# Nanobody designs against barrier-to-autointegration factor

The target was barrier-to-autointegration factor from ray-finned fish (Actinopterygii).

Target sequence: MSTTSRKYATFVSEPMLNKSVRAVPGVGDVLGRRLETRQHSQATNLLGVYLQTGRNQNKFCHWMNENCGANRQQASRSFKAMSEWSDQNL

Starting nanobody, numbered sequentially along the chain: QVQLQESGGGLVQAGGSLRLSCAASGYTFGIIMIGWYRQAPGKEREFVAAILSYGGTAYADSVKGRFTISRDNAKNTVYLQMNSLKPEDTAVYYCAAIQRLRGRSEYWGQGTQVTVSS

Predicted starting complex, target first:
Amino acid sequence: MSTTSRKYATFVSEPMLNKSVRAVPGVGDVLGRRLETRQHSQATNLLGVYLQTGRNQNKFCHWMNENCGANRQQASRSFKAMSEWSDQNL
Amino acid sequence: QVQLQESGGGLVQAGGSLRLSCAASGYTFGIIMIGWYRQAPGKEREFVAAILSYGGTAYADSVKGRFTISRDNAKNTVYLQMNSLKPEDTAVYYCAAIQRLRGRSEYWGQGTQVTVSS
Repeated sequence: MSTTSRKYATFVSEPMLNKSVRAVPGVGDVLGRRLETRQHSQATNLLGVYLQTGRNQNKFCHWMNENCGANRQQASRSFKAMSEWSDQNL
Repeated sequence: QVQLQESGGGLVQAGGSLRLSCAASGYTFGIIMIGWYRQAPGKEREFVAAILSYGGTAYADSVKGRFTISRDNAKNTVYLQMNSLKPEDTAVYYCAAIQRLRGRSEYWGQGTQVTVSS
């Protein structure tokens, strides 16, 4: 696995477009595969979840745990990436 | 300034479809997102769907697979196709746009009522 800081910096600095859900910080092969089987194969699918939760970290992390088994550290990293991307792009 | 005008709301039976339109006018350069939010009586306004300037779409999980957002750049209009409507979709639907020039501006339409009867 490449460095996590490079993945994070890339994600928050680029348009989301058609990026895979696996491009989201905190989402690796295991979580990505689980999300893909639940029809959340693109990063914008998680952006939709983030917005639906009202940008609330607890609600977002709960959704991640329930829907792909993310632990607290993984879900929080995904939340922070979504939050930072949204602050710069929305 | 940007003005947003929603249309296409109305009364529909459960299982039915509606297509909402959001026409943008004024100085529309720099709009980076146009989206839909909804508010039911006694509830907070909630995100429904958005389309980004470079083509990405995002959906609330509760509408994903039933609603489709699209854009006609020639008409400066964004559409929300709502299929398989449920009574819980009943709300006032608001179009919103985010414009980034040097600063960030946020614009809202006046809303269109959607009522889904059982």

All structures and outcomes here were predicted by computer, and none was measured in an experiment.

## 1. Position 58

With leucine in place of Ala58 in CDR2, predicted binding was about the same as for the starting nanobody. Alanine rested against the target's helical Leu47, and leucine also reached Thr44. However, the binder's Thr57 lost its backbone hydrogen bond to Thr44, and its Tyr54 left the target's Pro15, which may have cancelled any benefit. The starting nanobody remained the best design so far.

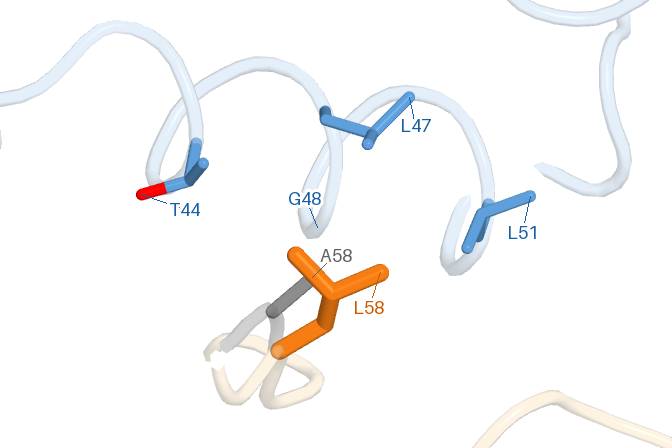
Leucine in place of Ala58 near the target's Thr44, Leu47, Gly48 and Leu51, with the old side chain gray, the new one orange and target residues blue. Throughout, dashed lines are the polar contacts of just the one model drawn; the description keeps to bonds found in a majority of the models.

## 2. Positions 57 and 104

Isoleucine in place of Thr57 (CDR2) and aspartate in place of Arg104 (CDR3) had a strongly negative predicted effect and were dropped. The complex could not be placed reliably. Arg104 had lain against the target's last residue, Leu90, and hydrogen-bonded to its backbone. Aspartate is short and cannot donate that bond, though the isoleucine may share the blame.

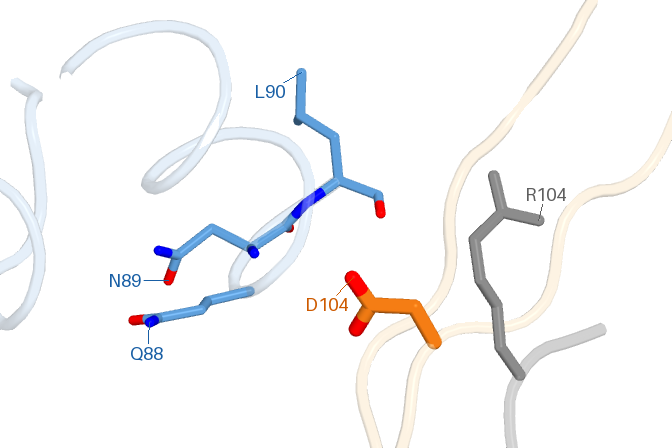
Aspartate in place of Arg104, with the target's Gln88, Asn89 and Leu90.

## 3. Positions 52 and 100

A design with valine in place of Leu52 (CDR2) and lysine in place of Arg100 (CDR3) was predicted to bind far worse and was discarded. Valine sat more snugly against the target's Trp85 and Leu90, but lysine only grazed Asp87 and Leu90, whose backbones arginine had hydrogen-bonded. The binder's Arg104 also lost its bond to Leu90. Positive charge alone may not replace arginine's broad, hydrogen-donating tip, although neither mutation was tested separately.

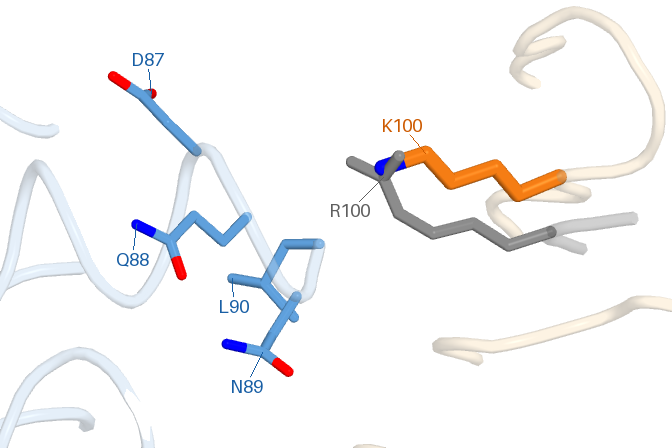
Lysine in place of Arg100, with the target's Asp87, Gln88, Asn89 and Leu90.

## 4. Positions 59 and 100

Arginine in place of Tyr59 (CDR2), together with serine in place of Arg100, made predicted binding much worse, and neither was kept. No dependable binding arrangement emerged. Tyr59 had only brushed the target's Gly48 and Val49, so the loss of Arg100's hydrogen bonds was a plausible but unproven cause.

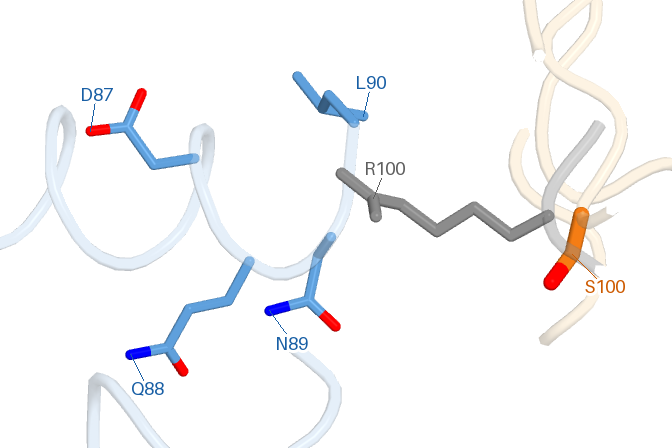
Serine in place of Arg100, overlaid on the earlier design's pose, with the target's Asp87, Gln88, Asn89 and Leu90.

## 5. Positions 32 and 33

For histidine in place of Ile32 and arginine in place of Met33, both in CDR1, the predicted effect was strongly negative. The pair was dropped, and the nanobody's placement was too uncertain to interpret. Ile32 had only skimmed the target, whereas Met33 had offered a nonpolar surface to the target's Leu90, a role that charged arginine might fill poorly.

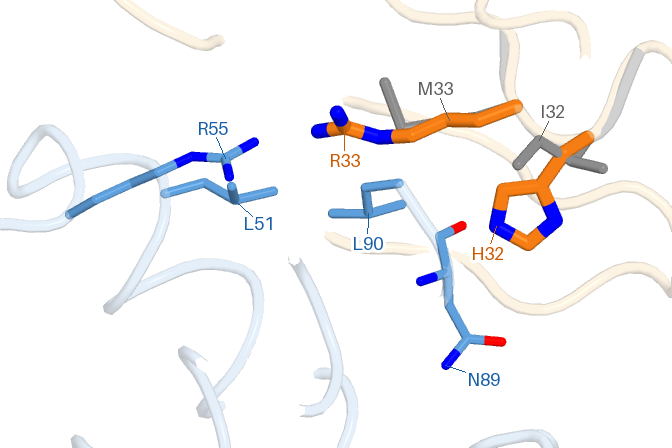
Histidine in place of Ile32 and arginine in place of Met33, overlaid on the earlier design's pose, with the target's Leu51, Arg55, Asn89 and Leu90.

## 6. Position 100

With histidine in place of Arg100 as its only mutation, the nanobody was predicted to bind worse. The shorter ring leaned on the target's Asn89 and gave up the hydrogen bonds to the backbones of Asp87 and Leu90. This was direct evidence for arginine here, probably because of its reach. The starting nanobody was still the best design so far.

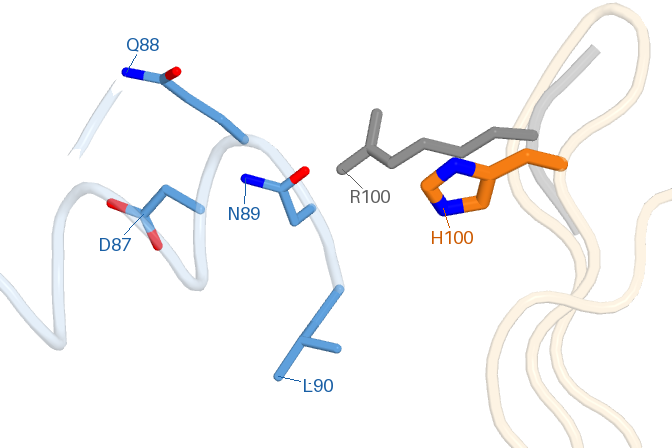
Histidine in place of Arg100, with the target's Asp87, Gln88, Asn89 and Leu90.

## 7. Positions 56 and 58

Valine in place of Gly56 and leucine in place of Ala58, both in CDR2, had a positive predicted effect, making this the best design so far. Glycine had hardly met the target, but valine supplied a compact nonpolar side chain against its Leu17 and Thr44. Leucine again covered Thr44 and Leu47, and the binder's framework Asp61 gained a hydrogen bond to the target's Gln52. Since leucine alone had been neutral, the gain likely came from valine or from the combination.

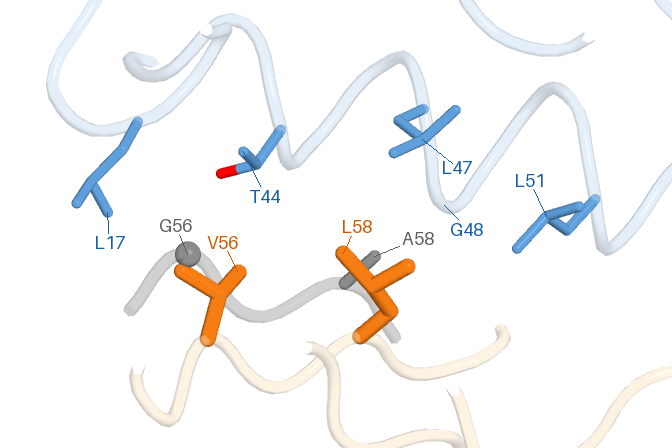
Valine in place of Gly56 and leucine in place of Ala58, with the target's Leu17, Thr44, Leu47, Gly48 and Leu51.

## 8. Positions 33 and 100

Adding valine in place of Met33 and leucine in place of Arg100 gave much worse predicted binding, so both were discarded. The model found no convincing fit. Both original residues had engaged the target's Leu90. Valine has less reach than methionine, and leucine's side chain cannot hydrogen-bond, so either could have loosened that hold.

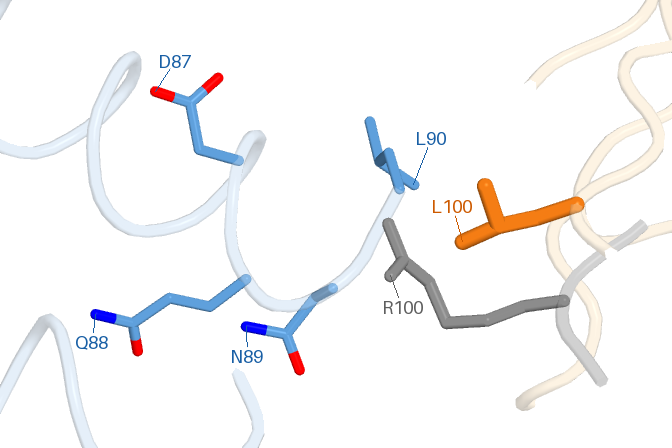
Leucine in place of Arg100, with the target's Asp87, Gln88, Asn89 and Leu90.

## 9. Positions 52 and 100

The predicted effect of methionine in place of Leu52 and glycine in place of Arg100 was strongly negative, and the design was set aside. Methionine settled against the target's Trp85, but glycine made no lasting contact where arginine had bonded to Leu90's backbone. That loss agreed with design 6, though methionine's share was unknown.

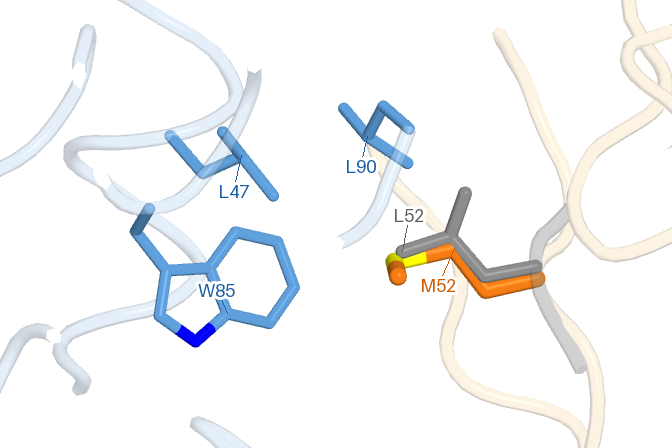
Methionine in place of Leu52, with the target's Leu47, Trp85 and Leu90.

## 10. Position 32

With lysine in place of Ile32, the nanobody was predicted to bind better and became the best design so far. Lysine's own contacts did not explain this: isoleucine had by now been resting on the target's Leu90, whereas lysine only skimmed Asn89 and Leu90. The binder's Met33 gained contact with the target's Leu51 while Val56 left Leu17, so a small shift in the fit may have been responsible.

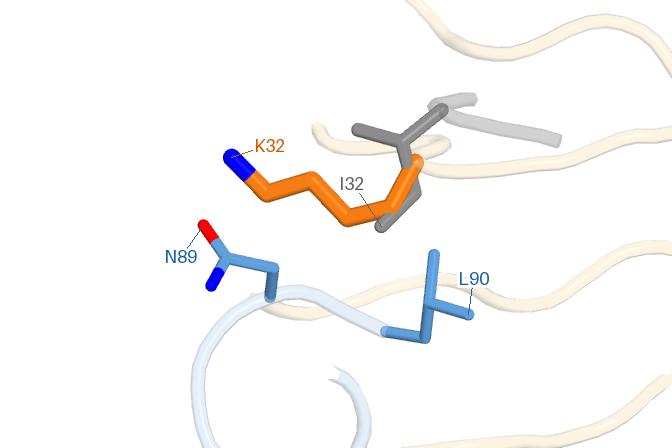
Lysine in place of Ile32, with the target's Asn89 and Leu90.

## 11. Position 58

Phenylalanine in place of Leu58 made predicted binding far worse than for the best design so far, and leucine stayed. The ring kept contact with the target's Thr44 and Leu47 and added Gly48, but the binder's Asp61 lost its hydrogen bond to the target's His40. A bulky, rigid ring against this helix may have displaced neighbouring parts of the interface.

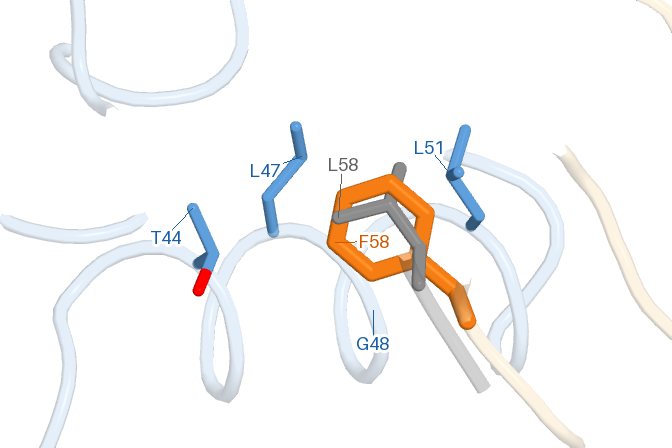
Phenylalanine in place of Leu58, with the target's Thr44, Leu47, Gly48 and Leu51.

## 12. Positions 52 and 56

Asparagine in place of Leu52 and isoleucine in place of Val56 had a large negative predicted effect and were not retained. The complex had no trustworthy geometry. Asparagine could have been too polar beside the target's Leu47, Trp85 and Leu90, or isoleucine too large at Thr44.

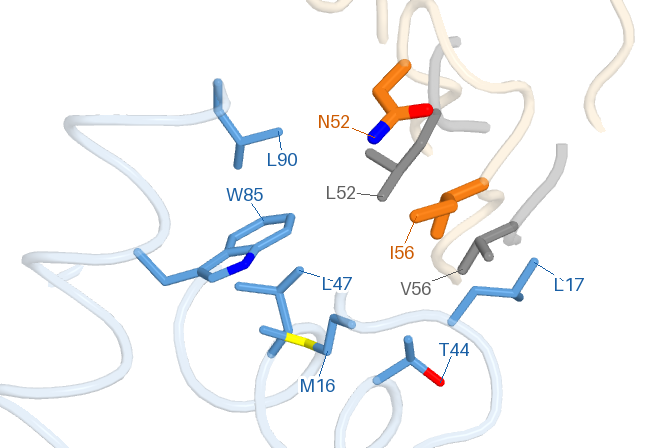
Asparagine in place of Leu52 and isoleucine in place of Val56, with the target's Met16, Leu17, Thr44, Leu47, Trp85 and Leu90.

## 13. Positions 54 and 58

A design with leucine in place of Tyr54 (CDR2) and phenylalanine in place of Leu58 was predicted to bind much worse and was dropped. Tyrosine had lain against the target's Leu17 and hydrogen-bonded to the backbone of Met16, and leucine sustained neither contact. Phenylalanine still met Thr44 and Leu47, but it had been very costly alone, so tyrosine's contribution remained unclear.

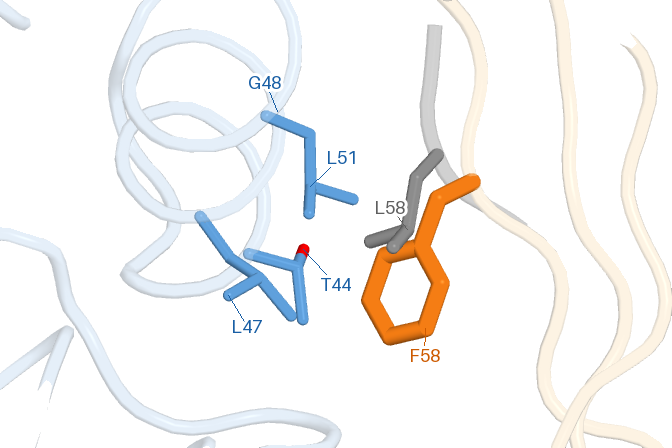
Phenylalanine in place of Leu58, with the target's Thr44, Leu47, Gly48 and Leu51.

## 14. Positions 58 and 98

Predicted binding fell sharply with aspartate in place of Leu58 and valine in place of Ile98 (CDR3), and neither went forward. The nanobody could not be positioned with confidence. Aspartate would have put a charge beside the target's nonpolar Leu47, while valine would have offered less surface to Leu90. Either could have mattered.

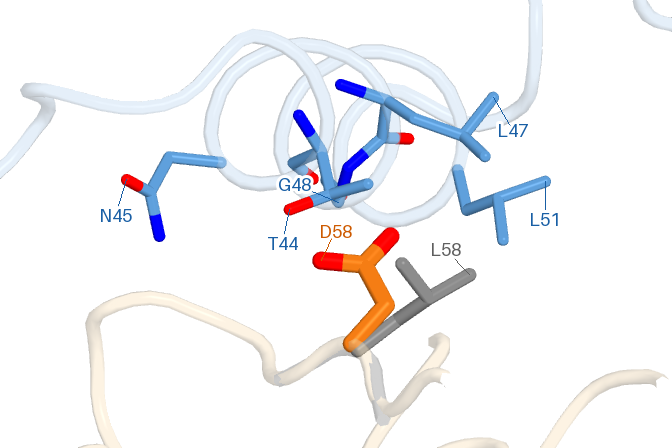
Aspartate in place of Leu58, overlaid on the earlier design's pose, with the target's Thr44, Asn45, Leu47, Gly48 and Leu51.

## 15. Position 58

For threonine in place of Leu58, the predicted effect was neutral, so the best design so far kept leucine. Threonine traded contact with the target's Leu47 for contact with Gly48 and hydrogen bonds to the backbones of Thr44 and Gly48. The binder's Glu44 lost its salt bridge to the target's Lys59. Position 58 apparently tolerated a small polar side chain when its hydroxyl found partners.

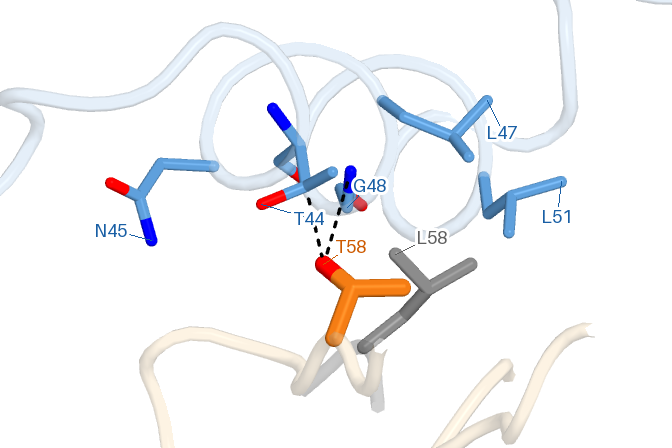
Threonine in place of Leu58, with the target's Thr44, Asn45, Leu47, Gly48 and Leu51.

## 16. Positions 58 and 98

With glutamine in place of Leu58 and leucine in place of Ile98, the nanobody was predicted to bind far worse, and both were discarded. Glutamine hydrogen-bonded to the target's backbone much as threonine had. However, Leu98 only grazed the target's Leu90, where isoleucine had fitted closely, and the binder's Met33 also lost touch with it. A looser hold on Leu90 was a possible cause, but glutamine could not be excluded.

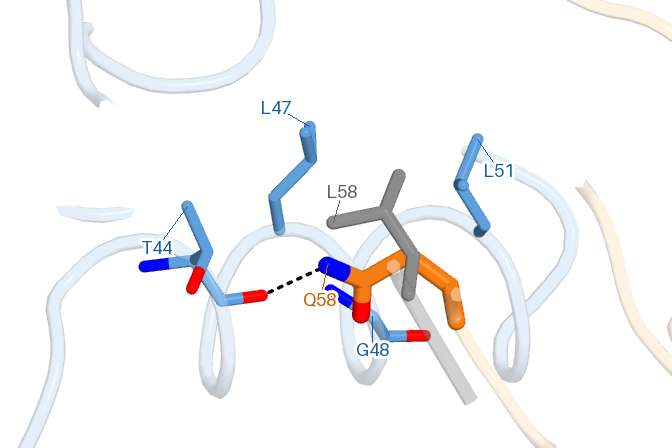
Glutamine in place of Leu58, with the target's Thr44, Leu47, Gly48 and Leu51.

## 17. Position 56

Arginine in place of Val56 had a negative predicted effect, so valine stayed. Arginine kept contact with the target's Thr44 and added hydrogen bonds to Asn18 and Gln42, but the binder's Asp61 lost its bond to His40. The new bonds may not have repaid that loss and the cost of immobilising a long, charged side chain.

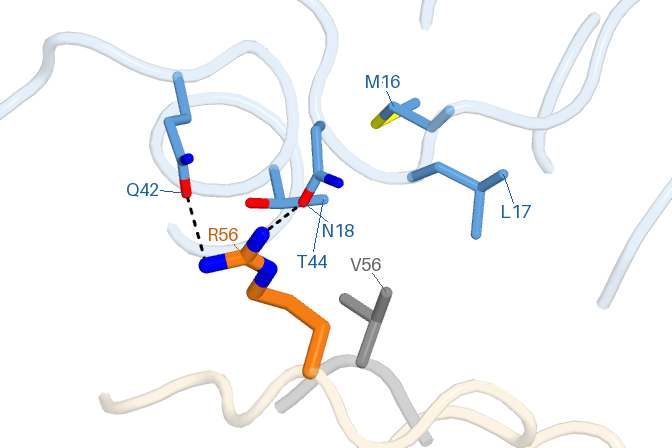
Arginine in place of Val56, with the target's Met16, Leu17, Asn18, Gln42 and Thr44.

## The final design

Design 10 was the best overall, carrying Lys32, Val56 and Leu58. It was predicted to bind far better than the starting nanobody, with a confidently modelled interface.

Final sequence: QVQLQESGGGLVQAGGSLRLSCAASGYTFGIKMIGWYRQAPGKEREFVAAILSYGVTLYADSVKGRFTISRDNAKNTVYLQMNSLKPEDTAVYYCAAIQRLRGRSEYWGQGTQVTVSS

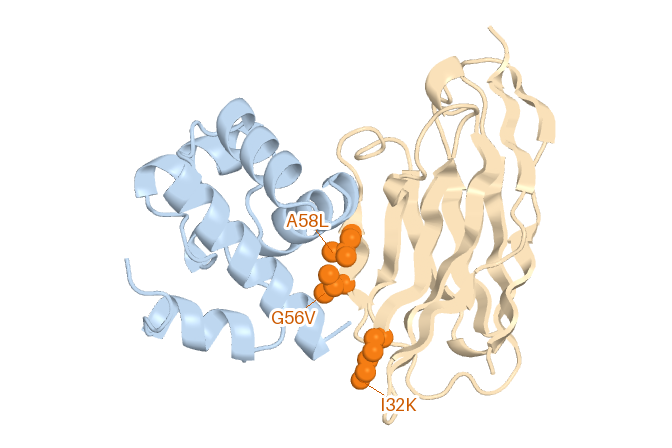
The final complex, with the target pale blue, the binder pale orange and the side chains that differ from the start as orange spheres.

## What the target wants from a binder

The predictions favored enclosing the target's terminal Leu90 with the binder's nonpolar Met33 and Ile98, while Arg100 and Arg104 hydrogen-bonded to the nearby backbone. Arg100 had the clearest support, since every design replacing it fared worse, although only histidine was tested alone. At neighbouring position 32, lysine was preferred to isoleucine for unclear reasons.

Along the target's Thr44 to Gly48, the predictions favored modest side chains: valine at binder position 56 and leucine or threonine at 58. The binder's Tyr54 held the target's Met16 and Leu17. The framework contributed too, with Phe47 against the target's Leu51 and Gln52, Asp61 bonding to His40, Gln52 and Trp63, Lys64 bonding to His40, and Glu44 pairing with Lys59. These framework residues were never mutated, so their importance was untested.

The predictions argued against replacing Arg100 or introducing phenylalanine at 58 or arginine at 56. The last two both added local contacts while Asp61 lost its bond to the target's His40, suggesting that a larger side chain should be judged by what happens across the whole interface.